User: The target is a bacterial polymerase beta nucleotidyltransferase domain-containing protein.

Target sequence: MKKMPLQPAELEQVLYVFKQYPMVLNATLFGSRAKGTHTERSDIDIALTGPIDALNAEAIAAELEELPLPYRFDVQALNSITYEPLLEHIKRVGIEIYSRLS

Starting minibinder: MTPEEEAIEMIIERAKTLKILLEMLARSSDGMNRKYLILAIRVVIREIQRIIRYELLGEPNSR

Modelled complex:
Amino acid sequence: MKKMPLQPAELEQVLYVFKQYPMVLNATLFGSRAKGTHTERSDIDIALTGPIDALNAEAIAAELEELPLPYRFDVQALNSITYEPLLEHIKRVGIEIYSRLS
Amino acid sequence: MTPEEEAIEMIIERAKTLKILLEMLARSSDGMNRKYLILAIRVVIREIQRIIRYELLGEPNSR
Repeated sequence: MKKMPLQPAELEQVLYVFKQYPMVLNATLFGSRAKGTHTERSDIDIALTGPIDALNAEAIAAELEELPLPYRFDVQALNSITYEPLLEHIKRVGIEIYSRLS
Repeated sequence: MTPEEEAIEMIIERAKTLKILLEMLARSSDGMNRKYLILAIRVVIREIQRIIRYELLGEPNSR
């Protein structure tokens, strides 16, 4: 299993954005970057848990795009995913990168 | 109807929604309303991309 595909300093910036959204309870990395099959141009795929909708998820993606990082982000609300093979993929290979404690 | 035909139909419906949102944006002059319209447009574009990825291309299993 591959380790985190983001450098610690990069991850810190991403986590700072999540912290600004109290409705975000957990964030999980998935897709080619979680599997280790990605290219430099692959999206960073993130699934969020919490009382969030698609507009919230996209607003977070837009804020991540403003970071000085060379990545594109695809951010989805987990509760909006109905495609079972994707849900199974996230469960199998997902890497939790953020958990809001409280 | 086949799964591929269903996926194409889902994309077509979202393309109709996208057209409507773009027409609204073109007529909008309120800065805050335009910001929300742009965000909604981004959501629809993402939905189309995901239908392509998951339903037509078979990700994640195809990668």

Reply: Every structure and binding outcome here is predicted rather than measured.

User: With the starting binder as the template, is p.Ala40Arg/p.Arg46Lys/p.Arg63Asn a gain, a loss or neutral for binding?

Reply: A predicted gain, so it becomes the template. In the binder's second helix, Lys46 keeps the salt bridge to target Glu58 but gives up arginine's links to target Asp74 and the Phe73 backbone. Binder Arg40 only grazes target Leu55, as alanine did, and the terminal Asn63 brushes target Lys35. These contacts don't explain the gain.

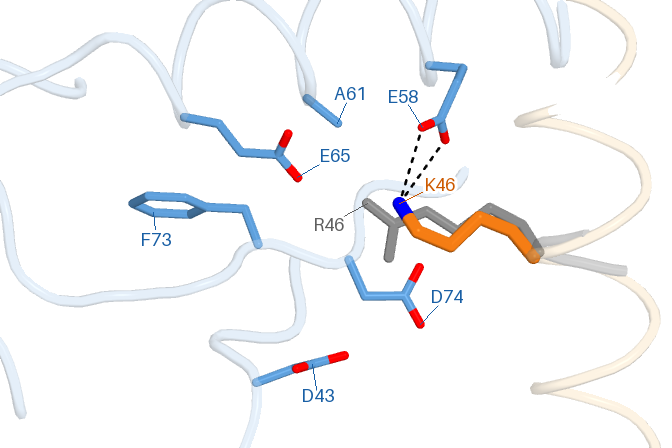
Binder p.Arg46Lys, with the old side chain gray, the new one orange and target residues, including Glu58, Phe73 and Asp74, blue. The close-ups each come from a single predicted structure, whose polar contacts are dashed; a bond that most other predictions lack is treated as absent in the text.

User: So if I introduce p.Arg42Pro, does binding go down?

Reply: Yes, predicted binding drops sharply. Binder Arg42, in the second helix, lies against target Glu58 and Ala62 and forms salt bridges with Glu58 and Glu65. The variant cannot be placed reliably on the target. Proline removes the charge and, lacking a backbone amide hydrogen, probably disturbs the helix too.

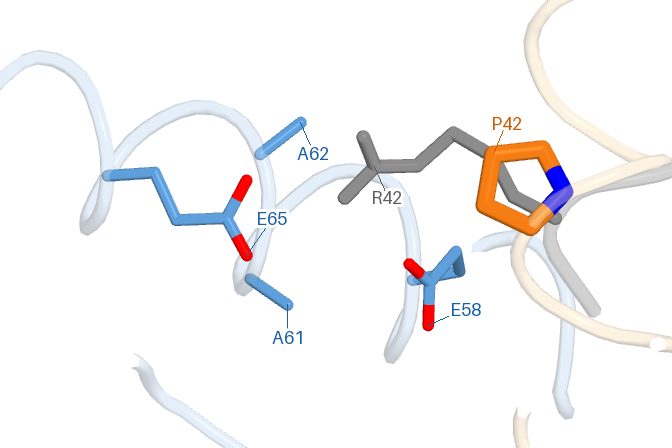
Binder p.Arg42Pro, laid onto the template's pose near target Glu58, Ala62 and Glu65.

User: If p.Leu39Val/p.Glu55Met/p.Pro60Gln were the only difference from the template, would binding remain the same?

Reply: No, it is expected to decrease greatly. In the template, Leu39 rests on target Leu55, Glu58 and Ala59, binder Glu55 on target Tyr83, and the binder's loop residue Pro60 on target Leu86 and His89. No dependable complex emerges for the variant. Valine is shorter than leucine and less suited to a helix, but any of the substitutions could be responsible.

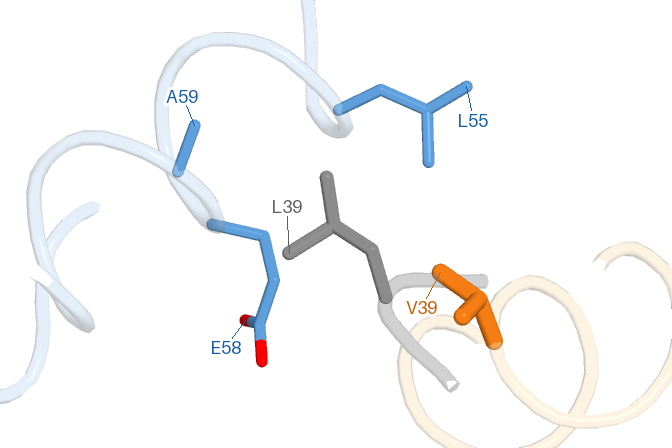
Binder p.Leu39Val beside target Leu55, Glu58 and Ala59.

User: With p.Arg42Lys/p.Lys46Asn/p.Pro60Tyr, is binding tightened or loosened?

Reply: Loosened, going by the prediction. Binder Lys42 pairs with target Glu58 but misses Glu65, binder Asn46 offers Glu58 a hydrogen bond in place of a salt bridge, and binder Arg53 loses its bridge to target Asp45. The new Tyr60 spreads further than proline, adding target Phe30, Gly31 and Pro85, while its loop neighbours gain hydrogen bonds to target Tyr83. The lost charge pairing may outweigh these additions.

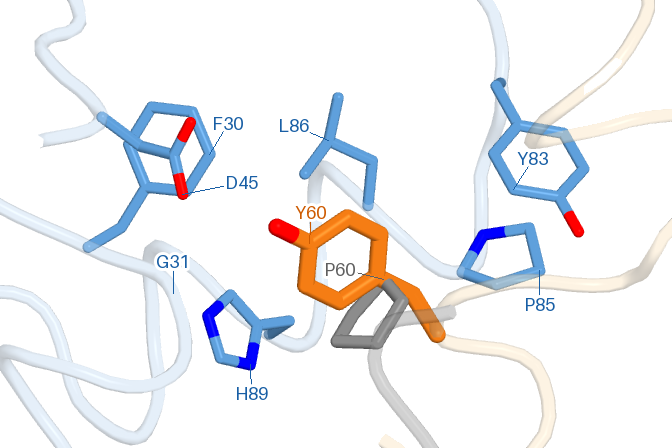
Binder p.Pro60Tyr with target Phe30, Gly31, Pro85, Leu86 and His89.

User: I'm deciding whether to order p.Arg42Ala/p.Val43Ser/p.Glu59Lys. Does it bind better or worse than the template?

Reply: Far worse in the prediction, with no trustworthy bound arrangement. Alanine cannot make binder Arg42's salt bridges, and serine puts a small polar group where binder Val43 met target Ala54, Leu55 and Glu58. Binder Glu59 only skimmed target Tyr83, so the helix substitutions seem the likelier causes.

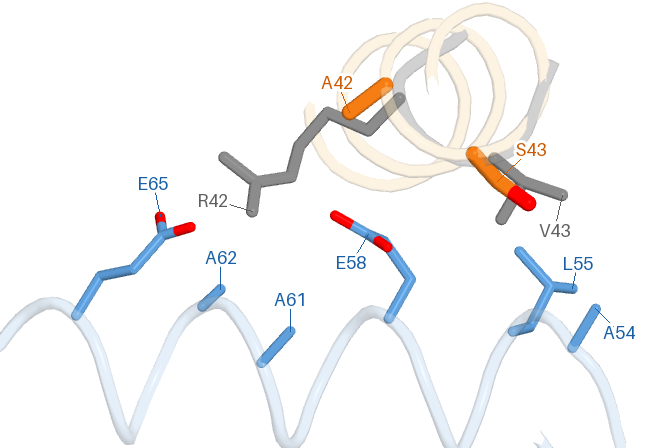
Binder p.Arg42Ala/p.Val43Ser, laid onto the template's pose near target Ala54, Leu55, Glu58 and Glu65.

User: Label p.Arg42Tyr/p.Tyr54Met/p.Asn61Asp as gain, loss or neutral.

Reply: A large predicted loss, and the binder's position becomes uncertain. Tyrosine lacks the charge that binder Arg42 offered the target's glutamates. Methionine lacks the ring and hydroxyl of binder Tyr54, which leaned on target Tyr83 and Leu86 and hydrogen-bonded to Gln76. Binder Asn61 had only glancing contact with target Lys35 and Arg92. The individual effects cannot be separated.

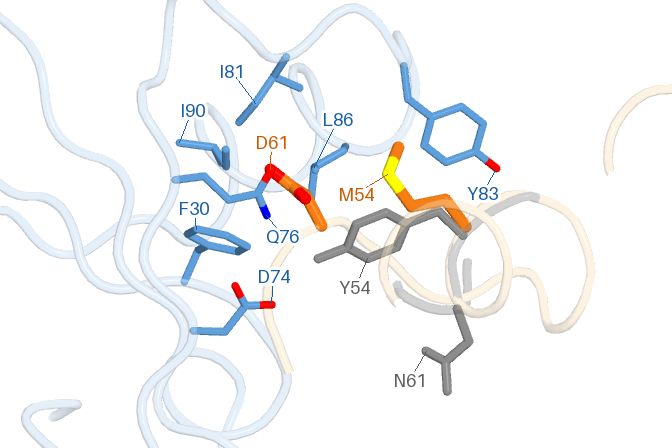
Binder p.Tyr54Met/p.Asn61Asp, laid onto the template's pose near target Gln76, Tyr83 and Leu86.

User: If I introduce p.Pro60Val, does binding go down?

Reply: No, predicted binding goes up, and this becomes the template. Binder Val60 keeps proline's contacts with target Leu86 and His89 and adds Pro85. A branched nonpolar side chain seems to fit this largely hydrophobic patch better, even though binder Tyr36 leaves target Leu55 and binder Tyr54 loses its hydrogen bond to target Gln76.

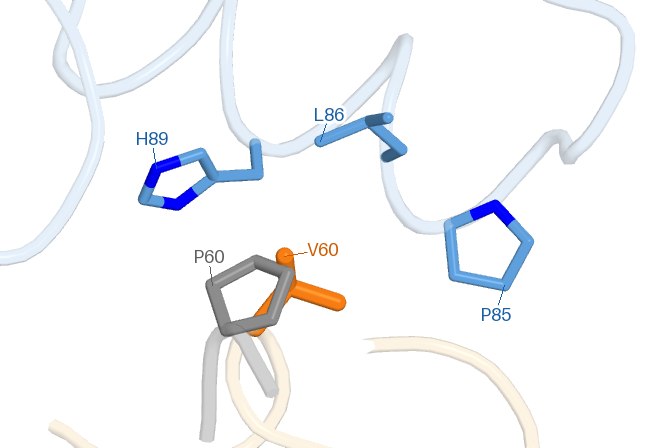
Binder p.Pro60Val beside target Pro85, Leu86 and His89.

User: If p.Asp30Gly were the only difference, would binding remain the same?

Reply: Yes, it is expected to stay about the same, and the template keeps Asp30. Neither residue at this binder loop position makes lasting contact with the target, which probably explains the tolerance. Elsewhere, binder Tyr36 regains target Leu55, while binder Tyr54 loses a backbone hydrogen bond to target Tyr83.

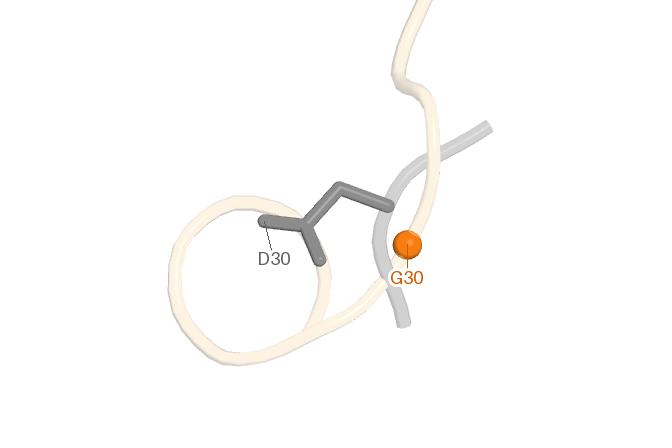
Binder p.Asp30Gly, with no target residue close enough to draw.

User: With p.Arg42Pro on the current template, is binding tightened or loosened?

Reply: Greatly loosened, by the look of the prediction. Binder Pro42 still touches target Glu58, but the salt bridges to Glu58 and Glu65 and the contact with Ala62 vanish. Binder Leu39, one turn away, also loses its hold on target Leu55, Glu58 and Ala59, suggesting that proline unsettles this stretch of helix.

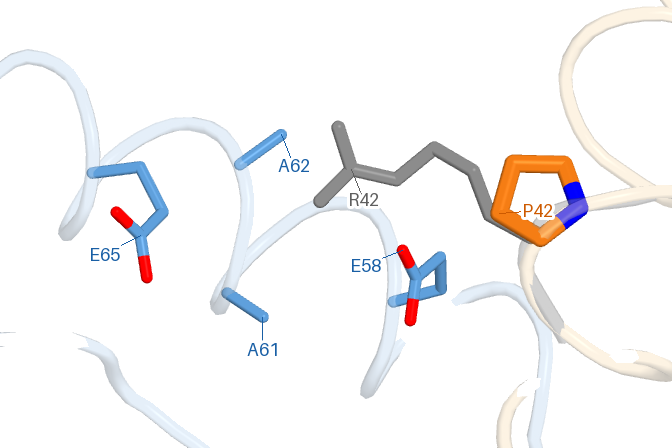
Binder p.Arg42Pro with target Glu58, Ala62 and Glu65.

User: Suppose I order p.Met10Arg/p.Val43Leu/p.Asn61Asp. Does it bind better or worse?

Reply: Better; modelled binding improves, and all three substitutions enter the template. Binder Leu43 meets target Ala54, Leu55 and Glu58, as valine did, while binder positions 10, in the first helix, and 61, in the loop, have no stable target contact before or after. Binder Tyr36 settles against target Leu55, and binder Lys46 gains a hydrogen bond to the target's Phe73 backbone. Leucine may fill the site better or steady the helix, though its effect isn't isolated.

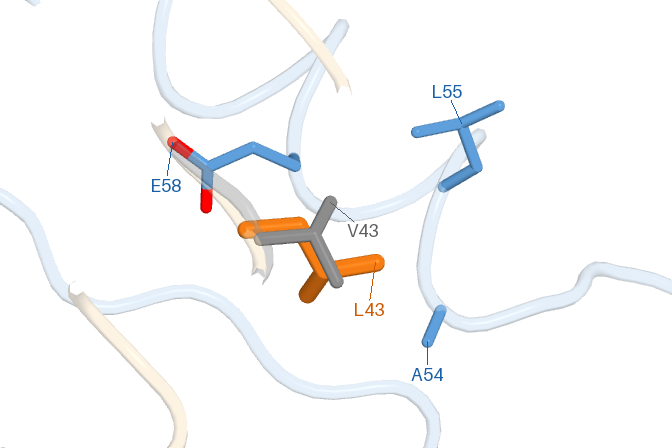
Binder p.Val43Leu beside target Ala54, Leu55 and Glu58.

User: Is p.Leu39Tyr/p.Arg42Asn/p.Lys46His a gain, a loss or neutral?

Reply: A large computed loss. Binder Tyr39 only brushes target Leu55 and Ala62, losing leucine's close fit. Binder Asn42 scarcely reaches target Glu58, and binder His46 hydrogen-bonds to it but loses lysine's salt bridge and its link to target Phe73. Binder Arg50 picks up a bridge to Glu58, apparently too little to offset the lost packing and charge.

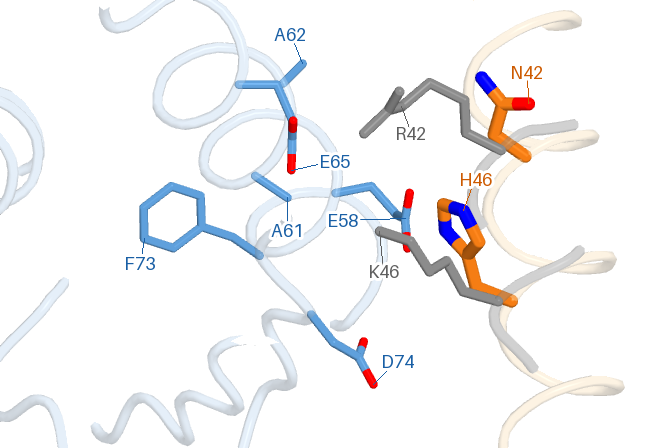
Binder p.Arg42Asn/p.Lys46His with target Glu58, Glu65 and Phe73.

User: So if I introduce p.Arg40Lys/p.Arg42Gly/p.Ser62Arg, does binding go down?

Reply: Yes, it is predicted to drop. The template's Arg40 now rests against target Leu55, which lysine only grazes. Binder Gly42 forfeits the bridges to target Glu58 and Glu65. Binder Ser62 hydrogen-bonded to target Lys35, whereas arginine puts positive charge beside positive charge. Each change could contribute.

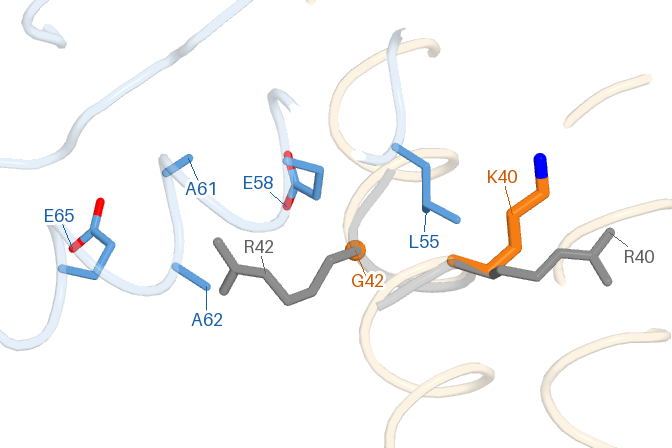
Binder p.Arg40Lys/p.Arg42Gly with target Leu55, Glu58 and Glu65.

User: If p.Tyr54Met were the only difference, would binding remain the same?

Reply: No, computed binding would decrease. Binder Tyr54, late in the second helix, lies against target Tyr83 and Leu86, and methionine retains only Leu86. With nothing else substituted, this suggests that a flexible nonpolar chain cannot replace the broad aromatic surface facing Tyr83.

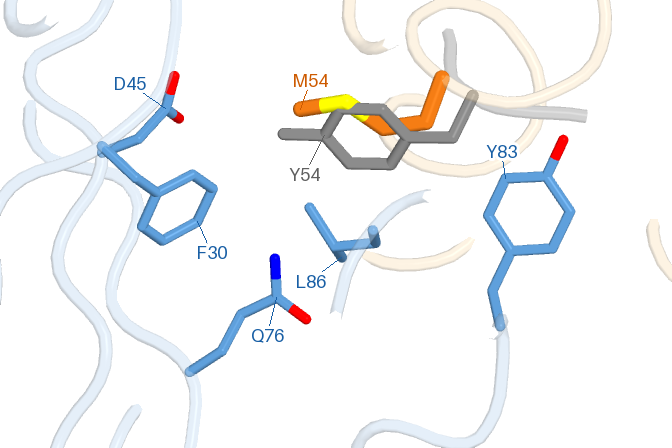
Binder p.Tyr54Met near target Gln76, Tyr83 and Leu86.

User: With p.Leu43Val/p.Lys46Arg/p.Val60Pro, is binding tightened or loosened?

Reply: Loosened, as modelled. These substitutions restore starting residues. Binder Val43 keeps leucine's partners, but binder Pro60 trades target Pro85 for Gly31, and binder Tyr36 leaves target Leu55. Binder Arg46 adds a bridge to target Glu65 and binder Tyr54 regains target Gln76, so extra polar contacts need not mean a better design. The result supports the template's Leu43, Lys46 and Val60 as a group.

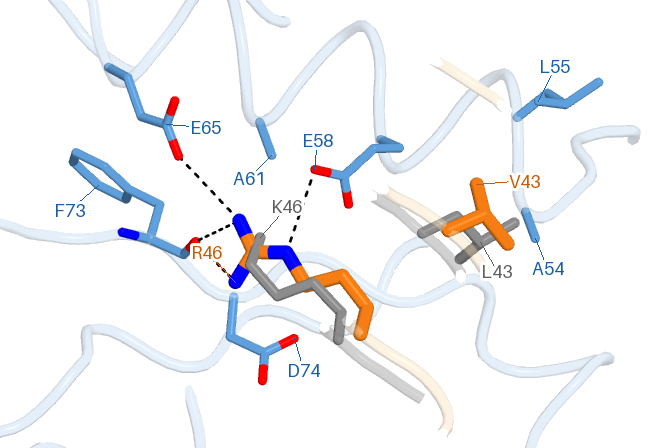
Binder p.Leu43Val/p.Lys46Arg with target Leu55, Glu58, Glu65 and Phe73.

User: I'm considering ordering p.Tyr36Ala/p.Arg40Val/p.Tyr54Ala. Better or worse than the template?

Reply: Far worse; predicted binding falls, and no convincing complex forms. Binder Tyr36 and Arg40 covered target Leu55, while binder Tyr54 covered target Tyr83 and Leu86. Shortening them together probably strips support from both ends of the binding helix.

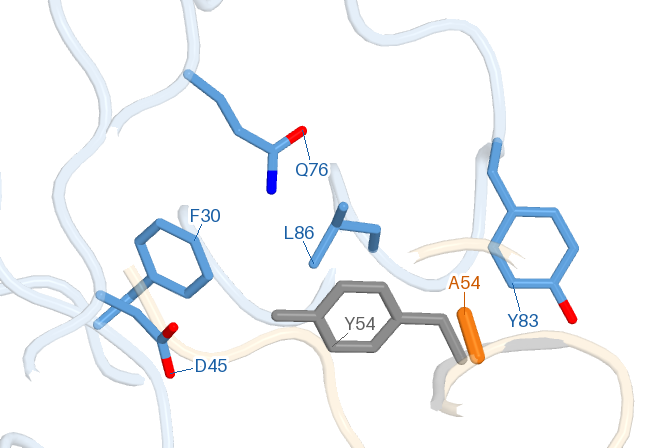
Binder p.Tyr54Ala, laid onto the template's pose near target Tyr83 and Leu86.

User: Label p.Arg42Lys/p.Val60Ile/p.Ser62Asp as gain, loss or neutral.

Reply: A predicted loss. Binder Lys42 touches target Glu58 but bridges to neither it nor Glu65. Binder Ile60 keeps valine's partners, and binder Asp62 replaces serine's hydrogen bond to target Lys35 with a salt bridge. Losing arginine's longer reach and forked charged group is the likeliest cause, though it isn't isolated.

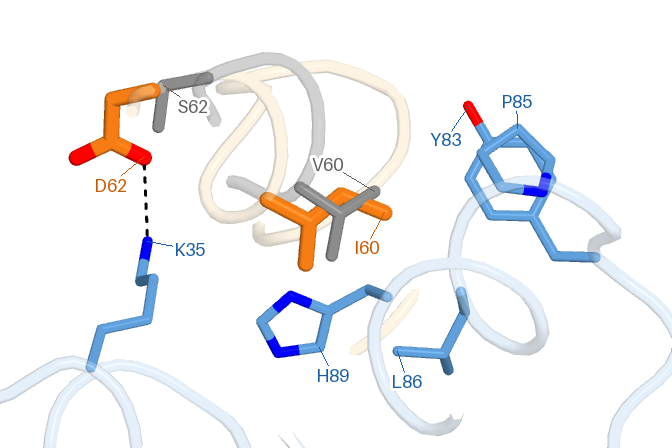
Binder p.Val60Ile/p.Ser62Asp with target Lys35, Pro85, Leu86 and His89.

User: Which design is best overall?

Reply: The template carrying p.Met10Arg/p.Ala40Arg/p.Val43Leu/p.Arg46Lys/p.Pro60Val/p.Asn61Asp/p.Arg63Asn. It is predicted to bind far better than the starting binder, with a confidently modelled interface.

Its sequence: MTPEEEAIERIIERAKTLKILLEMLARSSDGMNRKYLILRIRLVIKEIQRIIRYELLGEVDSN

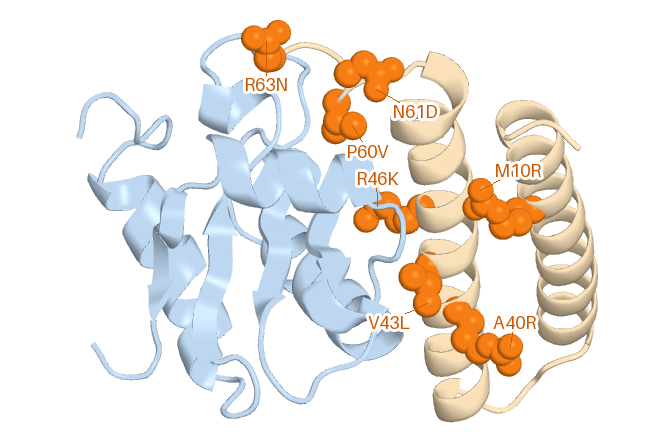
The final complex, with the target pale blue, the binder pale orange and side chains that differ from the start as orange spheres.

User: What does this target want from a binder?

Reply: The predictions favor a helix that presents positive charges to the target's acidic residues. Binder Arg42 bridges target Glu58 and Glu65, and every variant replacing it fares worse, though only proline is tried alone. Binder Lys46 links target Glu58 and the Phe73 backbone. Binder Arg50 pairs with target Asp74, and binder Arg53 with target Asp43, Asp45 and Asp74, although neither is varied.

Around these charges, the predictions favor close nonpolar contact: binder Leu39 and Leu43, helped by Tyr36 and Arg40, around target Leu55; an aromatic ring at binder position 54 against target Tyr83 and Leu86; and valine at binder position 60 against target Pro85, Leu86 and His89.

They argue against proline at binder position 42 and against removing the ring at 54. Less directly, since the evidence comes from combined substitutions, they disfavor neutralizing the helix's positive charges, shrinking its packing residues or placing a positive charge beside target Lys35.